# Nanobody design against PatD

The target was the heterocyst frequency control protein PatD from Spirulina.

Target sequence: MPSPLNCEQYAAIAKPLLDLRKFLTLPEQSVSMAQKRFVVIKQVYQTTILRLDLERLDPQSRSIVTELHRLIRLLETQLMFLKSARTEAAIALRQQQTLEHLNHFIQLLEQFDPARS

Starting nanobody, numbered sequentially rather than by an antibody scheme: QVQLVESGGGLVQAGGSLTLSCVASGRTSEILAMGWFRQAPGKEREFVAAIKLLSFRTNYADSVKGRFTISRDDAKNTVYLQMNSLKPEETAVYYCAAAESYRALTSTSDYDYWGQGTQVTVSS

Backbone model:
């Protein structure tokens, strides 16, 4: 499956994703700083992956992009839930859920790495 | 910029094991991949292993596949090279490298930053 992204486009989204994942694994991090990192991801997503024409993609790539669209919205929602969490248990649960969805997003996005081979 | 510091080199018997570490510091947010190369006296620096920091996908030189393992600790900005079943011909200076771009990562020209190297000596 050829990647619908070039190396520059892939690197542009990979860098802020790596940054957010590292941030979410640190103890005692600020939710507002996680959201700021997500804004960068969303901006790049909007100018790259969101602009892909689903009708022009092969079936495997179309399936991946469709799931990426769902996950980017889910991540935004999860970060909003994290911001509203009031107890240590709620915060920890939301962080774990967010990290799980972020890892799923990364796993799917890796299929578009133009330098895979 | 980015500084890379290797550690863990030394003398080991053939068939033995050794773990190398590489700590990245400075402007590490731009780094997308890290790798290991080695250079024996009188030879060119050759690819050993690489890891993409986002996906953790790894690549190995054929000569080390199955015996060496590259891994990443994101929290410590550290990459490890576990070397098992070492052979005398693997005596070399081992170099850590880091890249800001996605490339094949098997050539020295693919990497932007280099450490000073750590000596590994495998005695027969």
């Amino acid at each position: 499956m050829p990647s619908p992204l070039n190396c520059e486009q892939y690197a542009a989204i990979a860098k802020p994703l790596l940054d957010l994942r590292k941030f979410l694994t640190l103890p005692e991090q600020s939710v507002s700083m996680a959201q700021k990192r997500f804004v960068v991801i969303k901006q790049v997503y909007q100018t790259t992956i969101l602009r892909l024409d689903l009708e022009r993609l092969d079936p495997q790539s179309r399936s991946i992009v469709t799931e990426l669209h769902r996950l980017i919205r889910l991540l935004e929602t999860q970060l909003m839930f994290l911001k509203s969490a009031r107890t240590e248990a709620a915060i920890a649960l939301r962080q774990q859920q967010t990290l799980e969805h972020l890892n799923h997003f990364i796993q799917l996005l890796e299929q578009f790495d133009p330098a895979r081979s | 910029q980015v500084q890379l510091v290797e550690s863990g080199g030394g003398l080991v018997q053939a068939g033995g094991s050794l773990t190398l570490s590489c700590v990245a510091s400075g402007r590490t947010s731009e780094i997308l991949a890290m790798g290991w190369f080695r250079q024996a006296p009188g030879k060119e620096r050759e690819f050993v292993a690489a890891i993409k920091l986002l996906s953790f996908r790894t690549n190995y030189a054929d000569s080390v596949k199955g015996r060496f393992t590259i891994s990443r600790d994101d929290a410590k900005n550290t990459v490890y090279l576990q070397m098992n079943s070492l052979k005398p011909e693997e005596t070399a200076v081992y170099y850590c490298a880091a890249a800001e771009s996605y490339r094949a990562l098997t050539s020295t020209s693919d990497y932007d930053y280099w450490g000073q190297g750590t000596q590994v000596t495998v005695s027969s």

All structures and binding effects here are model predictions, and experiments might show something different.

## 1. F56Y, R57L and E100G

In the binder's CDR2, F56 rested against target R21, and R57 formed a salt bridge with target E110 while lying near the like-charged R116. E100, in CDR3, grazed target K15. Together, the replacements appeared detrimental to predicted binding.

Y56 and L57 only brushed their partners. G100 hydrogen-bonded to K15 through its backbone, but binder E30 lost its salt bridge to that lysine. The lost charge pairs probably outweighed the gain, and the starting design remained the current lead.

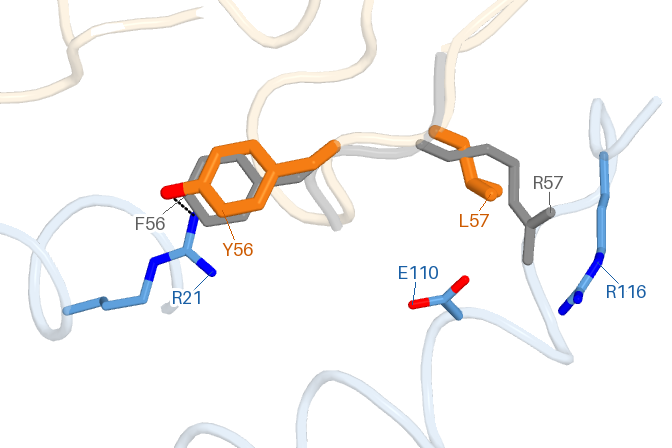
R57L and F56Y near target R21, E110 and R116, with old side chains gray, new ones orange and target residues blue. Throughout, dashed lines are the polar contacts of just the one model drawn; the description keeps to bonds found in a majority of the models.

## 2. E30Q

E30, in CDR1, formed a salt bridge with target K15. E30Q yielded a mutant predicted to grip the target about as firmly as the current lead.

Q30 hydrogen-bonded to K15, suggesting that a neutral polar group of similar reach could stand in for the charge. The replacement was not kept.

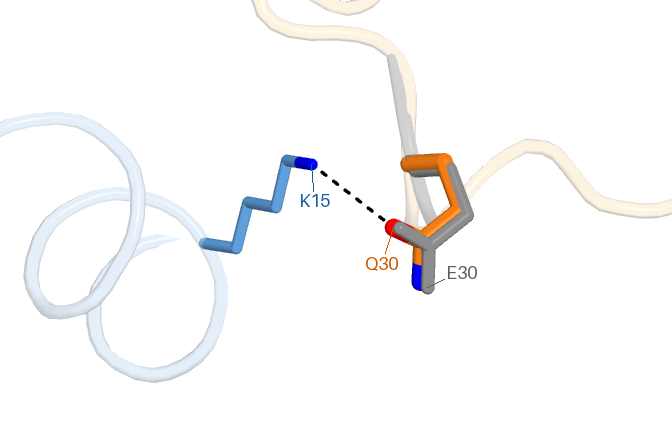
E30Q beside target K15.

## 3. L54D

L54, in CDR2, nestled among A14, L17, L18 and I106 on the target's helices, and its backbone hydrogen-bonded to R21. Relative to the current lead, L54D greatly lowered predicted affinity.

The mutant could not be placed reliably on the target and was dropped. Burying a carboxylate in this hydrophobic patch would likely cost its hydration without supplying a charged partner.

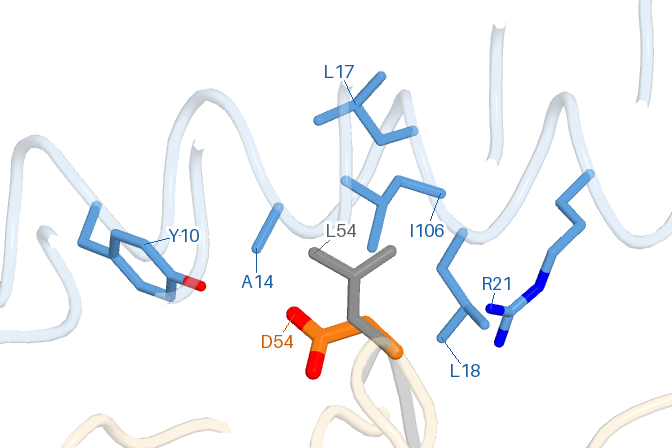
L54D laid onto the earlier design's pose, with target Y10, A14, L17, L18, R21 and I106.

## 4. E30D, L53V and F56E

Binder E30 paired with target K15 and F56 with R21, while L53, in CDR2, lay against L18 and made a backbone hydrogen bond to R21. With these replacements introduced, predicted affinity fell steeply.

No dependable binding arrangement emerged, and the mutant was discarded. Shorter side chains at 30 and 53 may have fallen short of their partners, but no single replacement could be blamed.

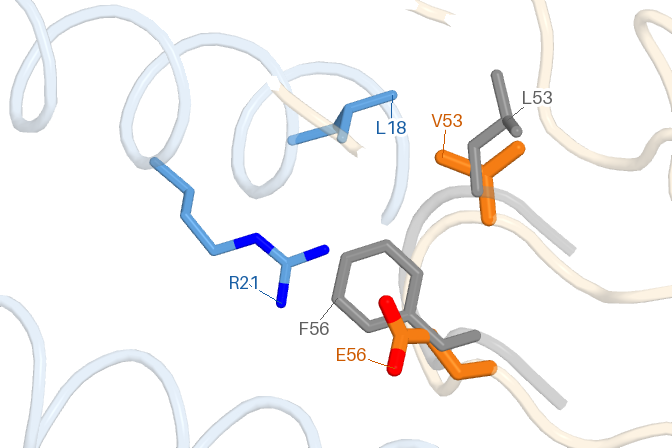
L53V and F56E near target L18 and R21.

## 5. E30S, I31T and R57S

Binder E30 and R57 held salt bridges to target K15 and E110, and I31, in CDR1, grazed L18. The combination appeared to weaken modelled binding.

All three new residues made only glancing contact. Binder S55 gained a hydrogen bond to E110, apparently too little to offset the missing salt bridges. The current lead stood.

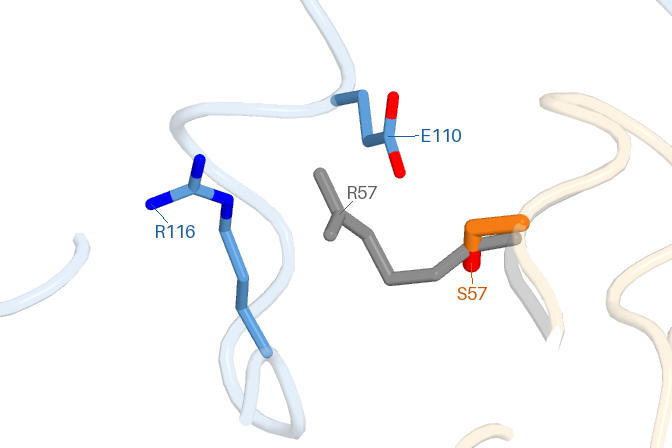
R57S near target E110 and R116.

## 6. Y102N

Y102, in CDR3, lay against target Y10, A14 and D113. Y102N yielded a binder predicted to hold the target more firmly, and it became the current lead.

N102 still touched Y10 and now hydrogen-bonded to D113, while the backbone of binder E100 gained a hydrogen bond to K15. A compact amide probably suited this boundary between helix and acidic loop better than a bulky ring.

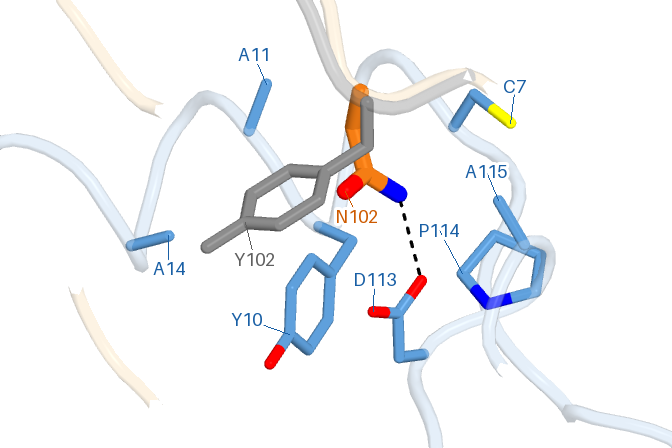
Y102N among target C7, Y10, A11, A14, D113, P114 and A115.

## 7. L53I and F56V

Binder L53 contacted target L18 and, through its backbone, R21, against which F56 also rested. This pair of replacements sharply lowered predicted affinity relative to the current lead.

I53 kept the leucine's contacts, whereas V56 had no lasting partner. That hardly explained so large a drop, although two beta-branched residues might have strained CDR2. Neither was retained.

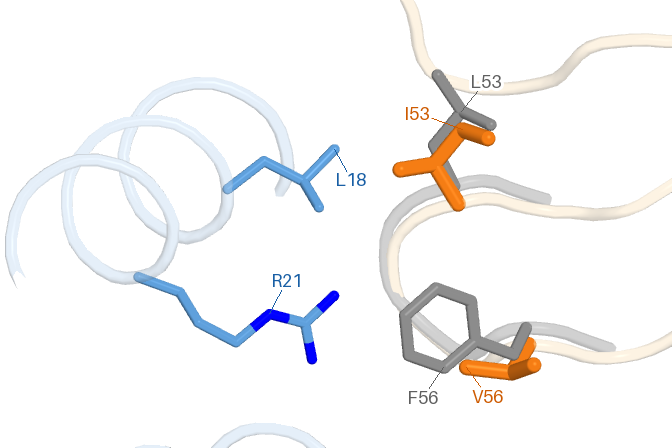
L53I and F56V near target L18 and R21.

## 8. A99S, S101K and R103S

In CDR3, A99 and S101 had no persistent contact with the target, and R103 just reached target A115. With the three replacements introduced, predicted affinity rose, and all were carried forward.

S99 and K101 also stayed clear of the target, and S103 still skimmed A115. The contacts did not account for the gain, which may have come from the loop's conformational preferences.

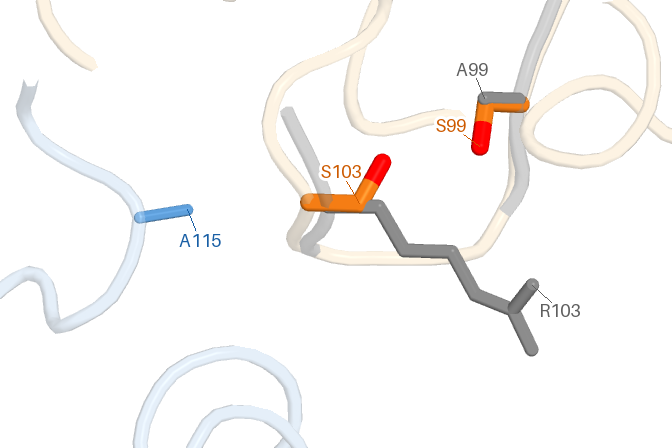
R103S and A99S, with target A115.

## 9. F56P and E100D

Binder F56 leaned on target R21, and the E100 backbone hydrogen-bonded to K15. The two replacements appeared detrimental to computed binding and were not kept.

D100 preserved the backbone bond and binder R57 added packing against E110, but P56 made no consistent contact. Proline may have restricted CDR2 unfavorably, though its effect was not separated from that of D100.

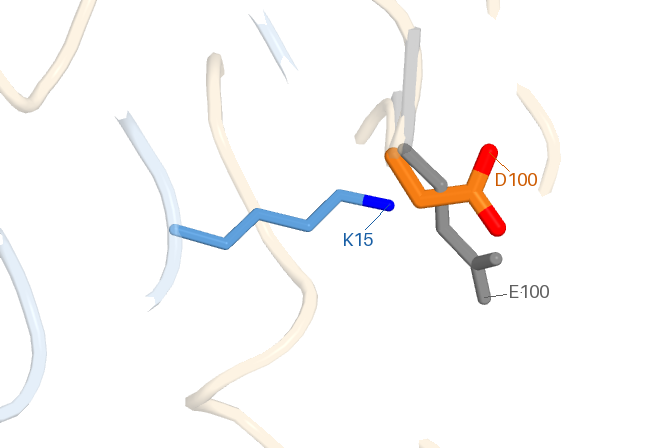
E100D beside target K15.

## 10. L32I and L54W

L32, in CDR1, covered target A11, A14 and K15, and binder L54 occupied the neighboring hydrophobic patch. The resulting mutant was predicted to grip the target far less firmly than the current lead.

Its placement was uncertain, and it was dropped. Tryptophan was plausibly too large for the leucine's site, although I32 could have contributed.

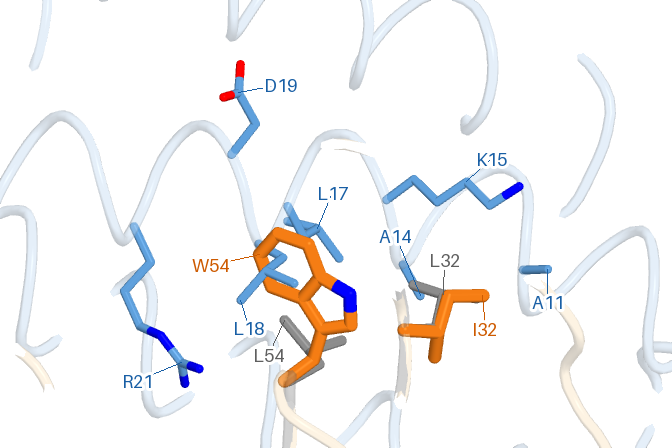
L54W and L32I laid onto the earlier design's pose, with target A11, A14, K15, L17, L18, D19 and R21.

## 11. N102Y

Binder N102 touched target Y10 and hydrogen-bonded to D113. Relative to the current lead, restoring tyrosine lowered predicted affinity.

Y102 lay against Y10, A11 and D113 without the hydrogen bond. This supported the inference that the polar interaction mattered more than aromatic bulk, and N102 stayed.

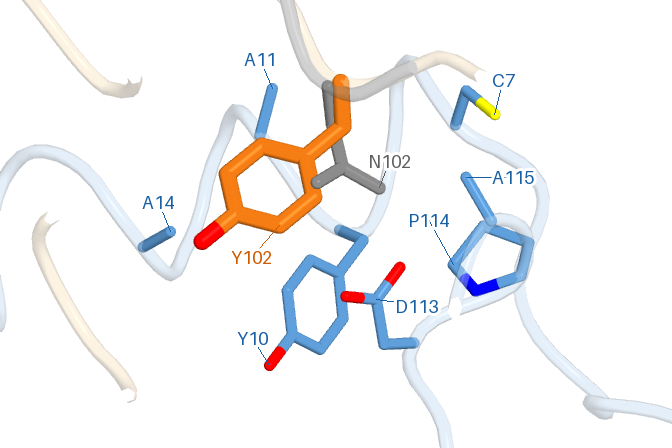
N102Y among target C7, Y10, A11, A14, D113, P114 and A115.

## 12. E30S, L54Y and S99G

Binder E30 paired with target K15, L54 filled the hydrophobic patch, and S99 had no regular partner. With these replacements introduced, predicted affinity plunged.

The mutant found no convincing position on the target and was discarded. As with tryptophan, a large ring at 54 was the likely problem, though the lost E30 charge and a more flexible CDR3 might also have mattered.

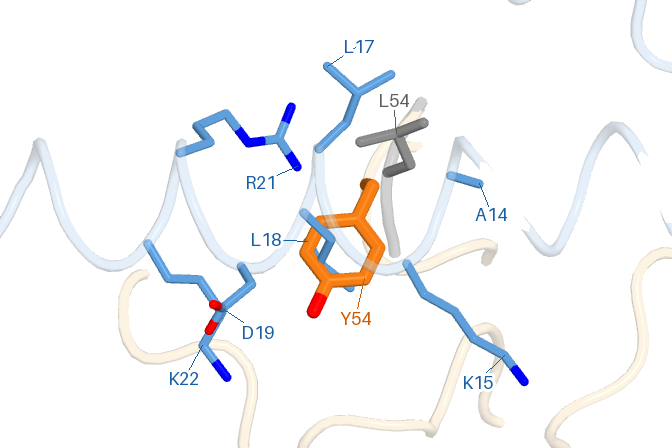
L54Y laid onto the earlier design's pose, with target A14, K15, L17, L18, D19, R21 and K22.

## 13. F56R, K101S and N102Y

Binder F56 rested on target R21, K101 made no sustained contact, and N102 engaged Y10 and D113. The set appeared unfavorable for predicted binding and was not adopted.

R56 brought positive charge near R21, and S101 remained out of contact. Y102 spread over Y10, A11, A14 and D113, but the hydrogen bonds from positions 102 and 100 disappeared. Binder E30 gained packing on K15, and framework R72 no longer sat near target K22. Tyrosine alone had already been unfavorable, and repulsion at 56 may have added to the cost.

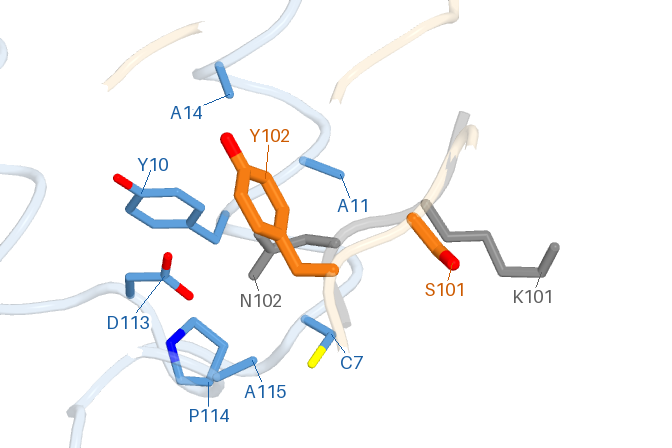
N102Y and K101S, with target C7, Y10, A11, A14, D113, P114 and A115.

## 14. S109E

S109, in CDR3, had no stable contact with the target. S109E yielded a binder expected to hold on about as firmly as the current lead.

E109 also found no partner, so its charge probably had little to act on. Serine was retained.

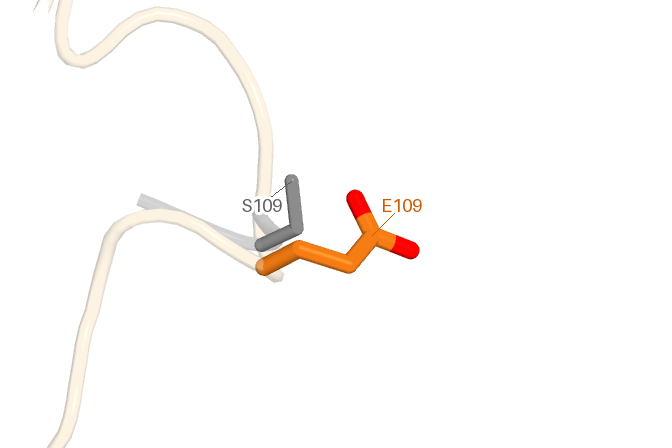
S109E, with no target residue close enough to be drawn.

## 15. L32V and F56G

Binder L32 lay across target A11, A14 and K15, and F56 against R21. Together, the replacements raised predicted affinity, and this mutant became the current lead.

V32 touched only K15, and G56 had no steady partner. Binder N102 gained contact with target C7, while R72 traded proximity to K22 for proximity to R21, another like charge. Smaller residues may have let the loops settle better, but neither replacement was tested alone. The phenylalanine's contact was evidently dispensable in this combination.

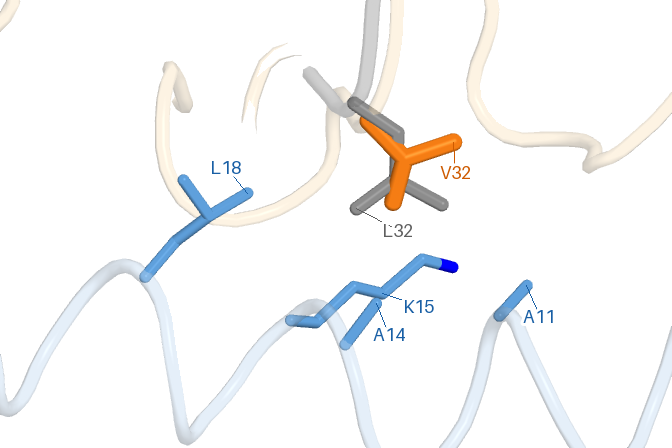
L32V near target A11, A14, K15 and L18.

## 16. V32L and R57T

Binder V32 touched target K15, while R57 formed its salt bridge with E110 and lay against R116 despite their like charges. With both replacements introduced, predicted affinity fell.

L32 regained A11 and A14, and T57 hydrogen-bonded to E110, but the salt bridge was gone, as was that between framework D74 and target R21. Those losses likely outweighed the added packing, and the mutant was not kept.

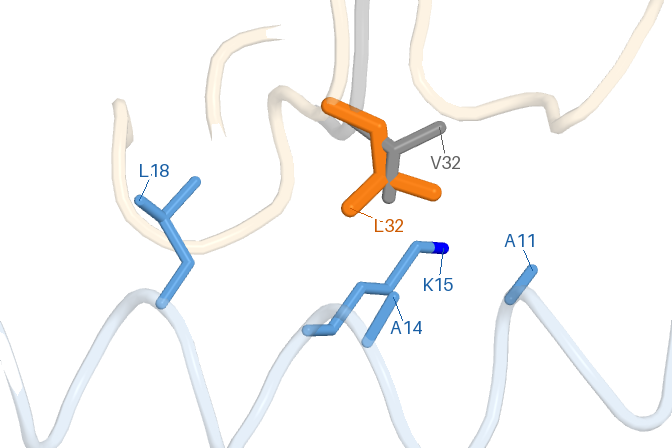
V32L near target A11, A14, K15 and L18.

## The final design

The best design was mutant 15, carrying L32V, F56G, A99S, S101K, Y102N and R103S. It was predicted to bind far better than the starting nanobody, with a confidently modelled interface.

Final sequence: QVQLVESGGGLVQAGGSLTLSCVASGRTSEIVAMGWFRQAPGKEREFVAAIKLLSGRTNYADSVKGRFTISRDDAKNTVYLQMNSLKPEETAVYYCAASEKNSALTSTSDYDYWGQGTQVTVSS

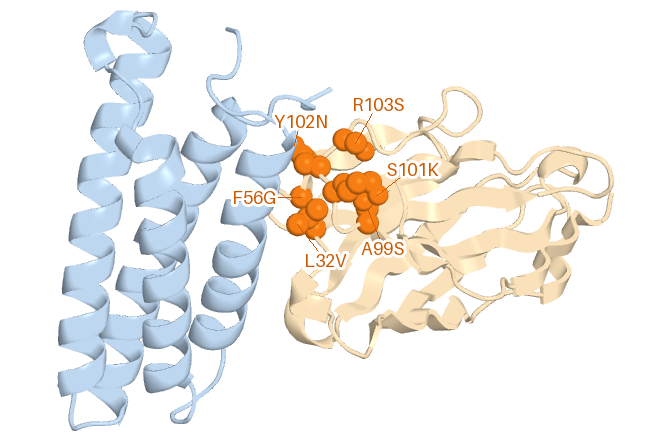
The whole final complex, with the target pale blue, the binder pale orange and side chains that differ from the start as orange spheres.

## What the predictions favored

At the center, the predictions favored leucine at binder position 54, fitted against target A14, L17, L18 and I106. L53 lay alongside on L18, and both backbones hydrogen-bonded to R21. Aspartate at 54 was strongly disfavored, as were combinations placing a large aromatic there or a beta-branched residue at 53.

Around this core, the favored design matched the target's charges: binder E30 with K15, K52 with D113, R57 with E110, and D74 with R21. Glutamine served about equally well at 30, whereas every mutant lacking R57 fared worse, always alongside other replacements. K52 and D74 were never varied, nor were S55, against target E110, and N77, hydrogen-bonded to K22.

At 102, the predictions preferred a small polar side chain able to hydrogen-bond to target D113 over tyrosine. Valine at 32 and glycine at 56 were favored as a pair, and S99, K101 and S103 as a group. The main things to avoid were charge or extra bulk in the hydrophobic patch and giving up the salt bridge to E110.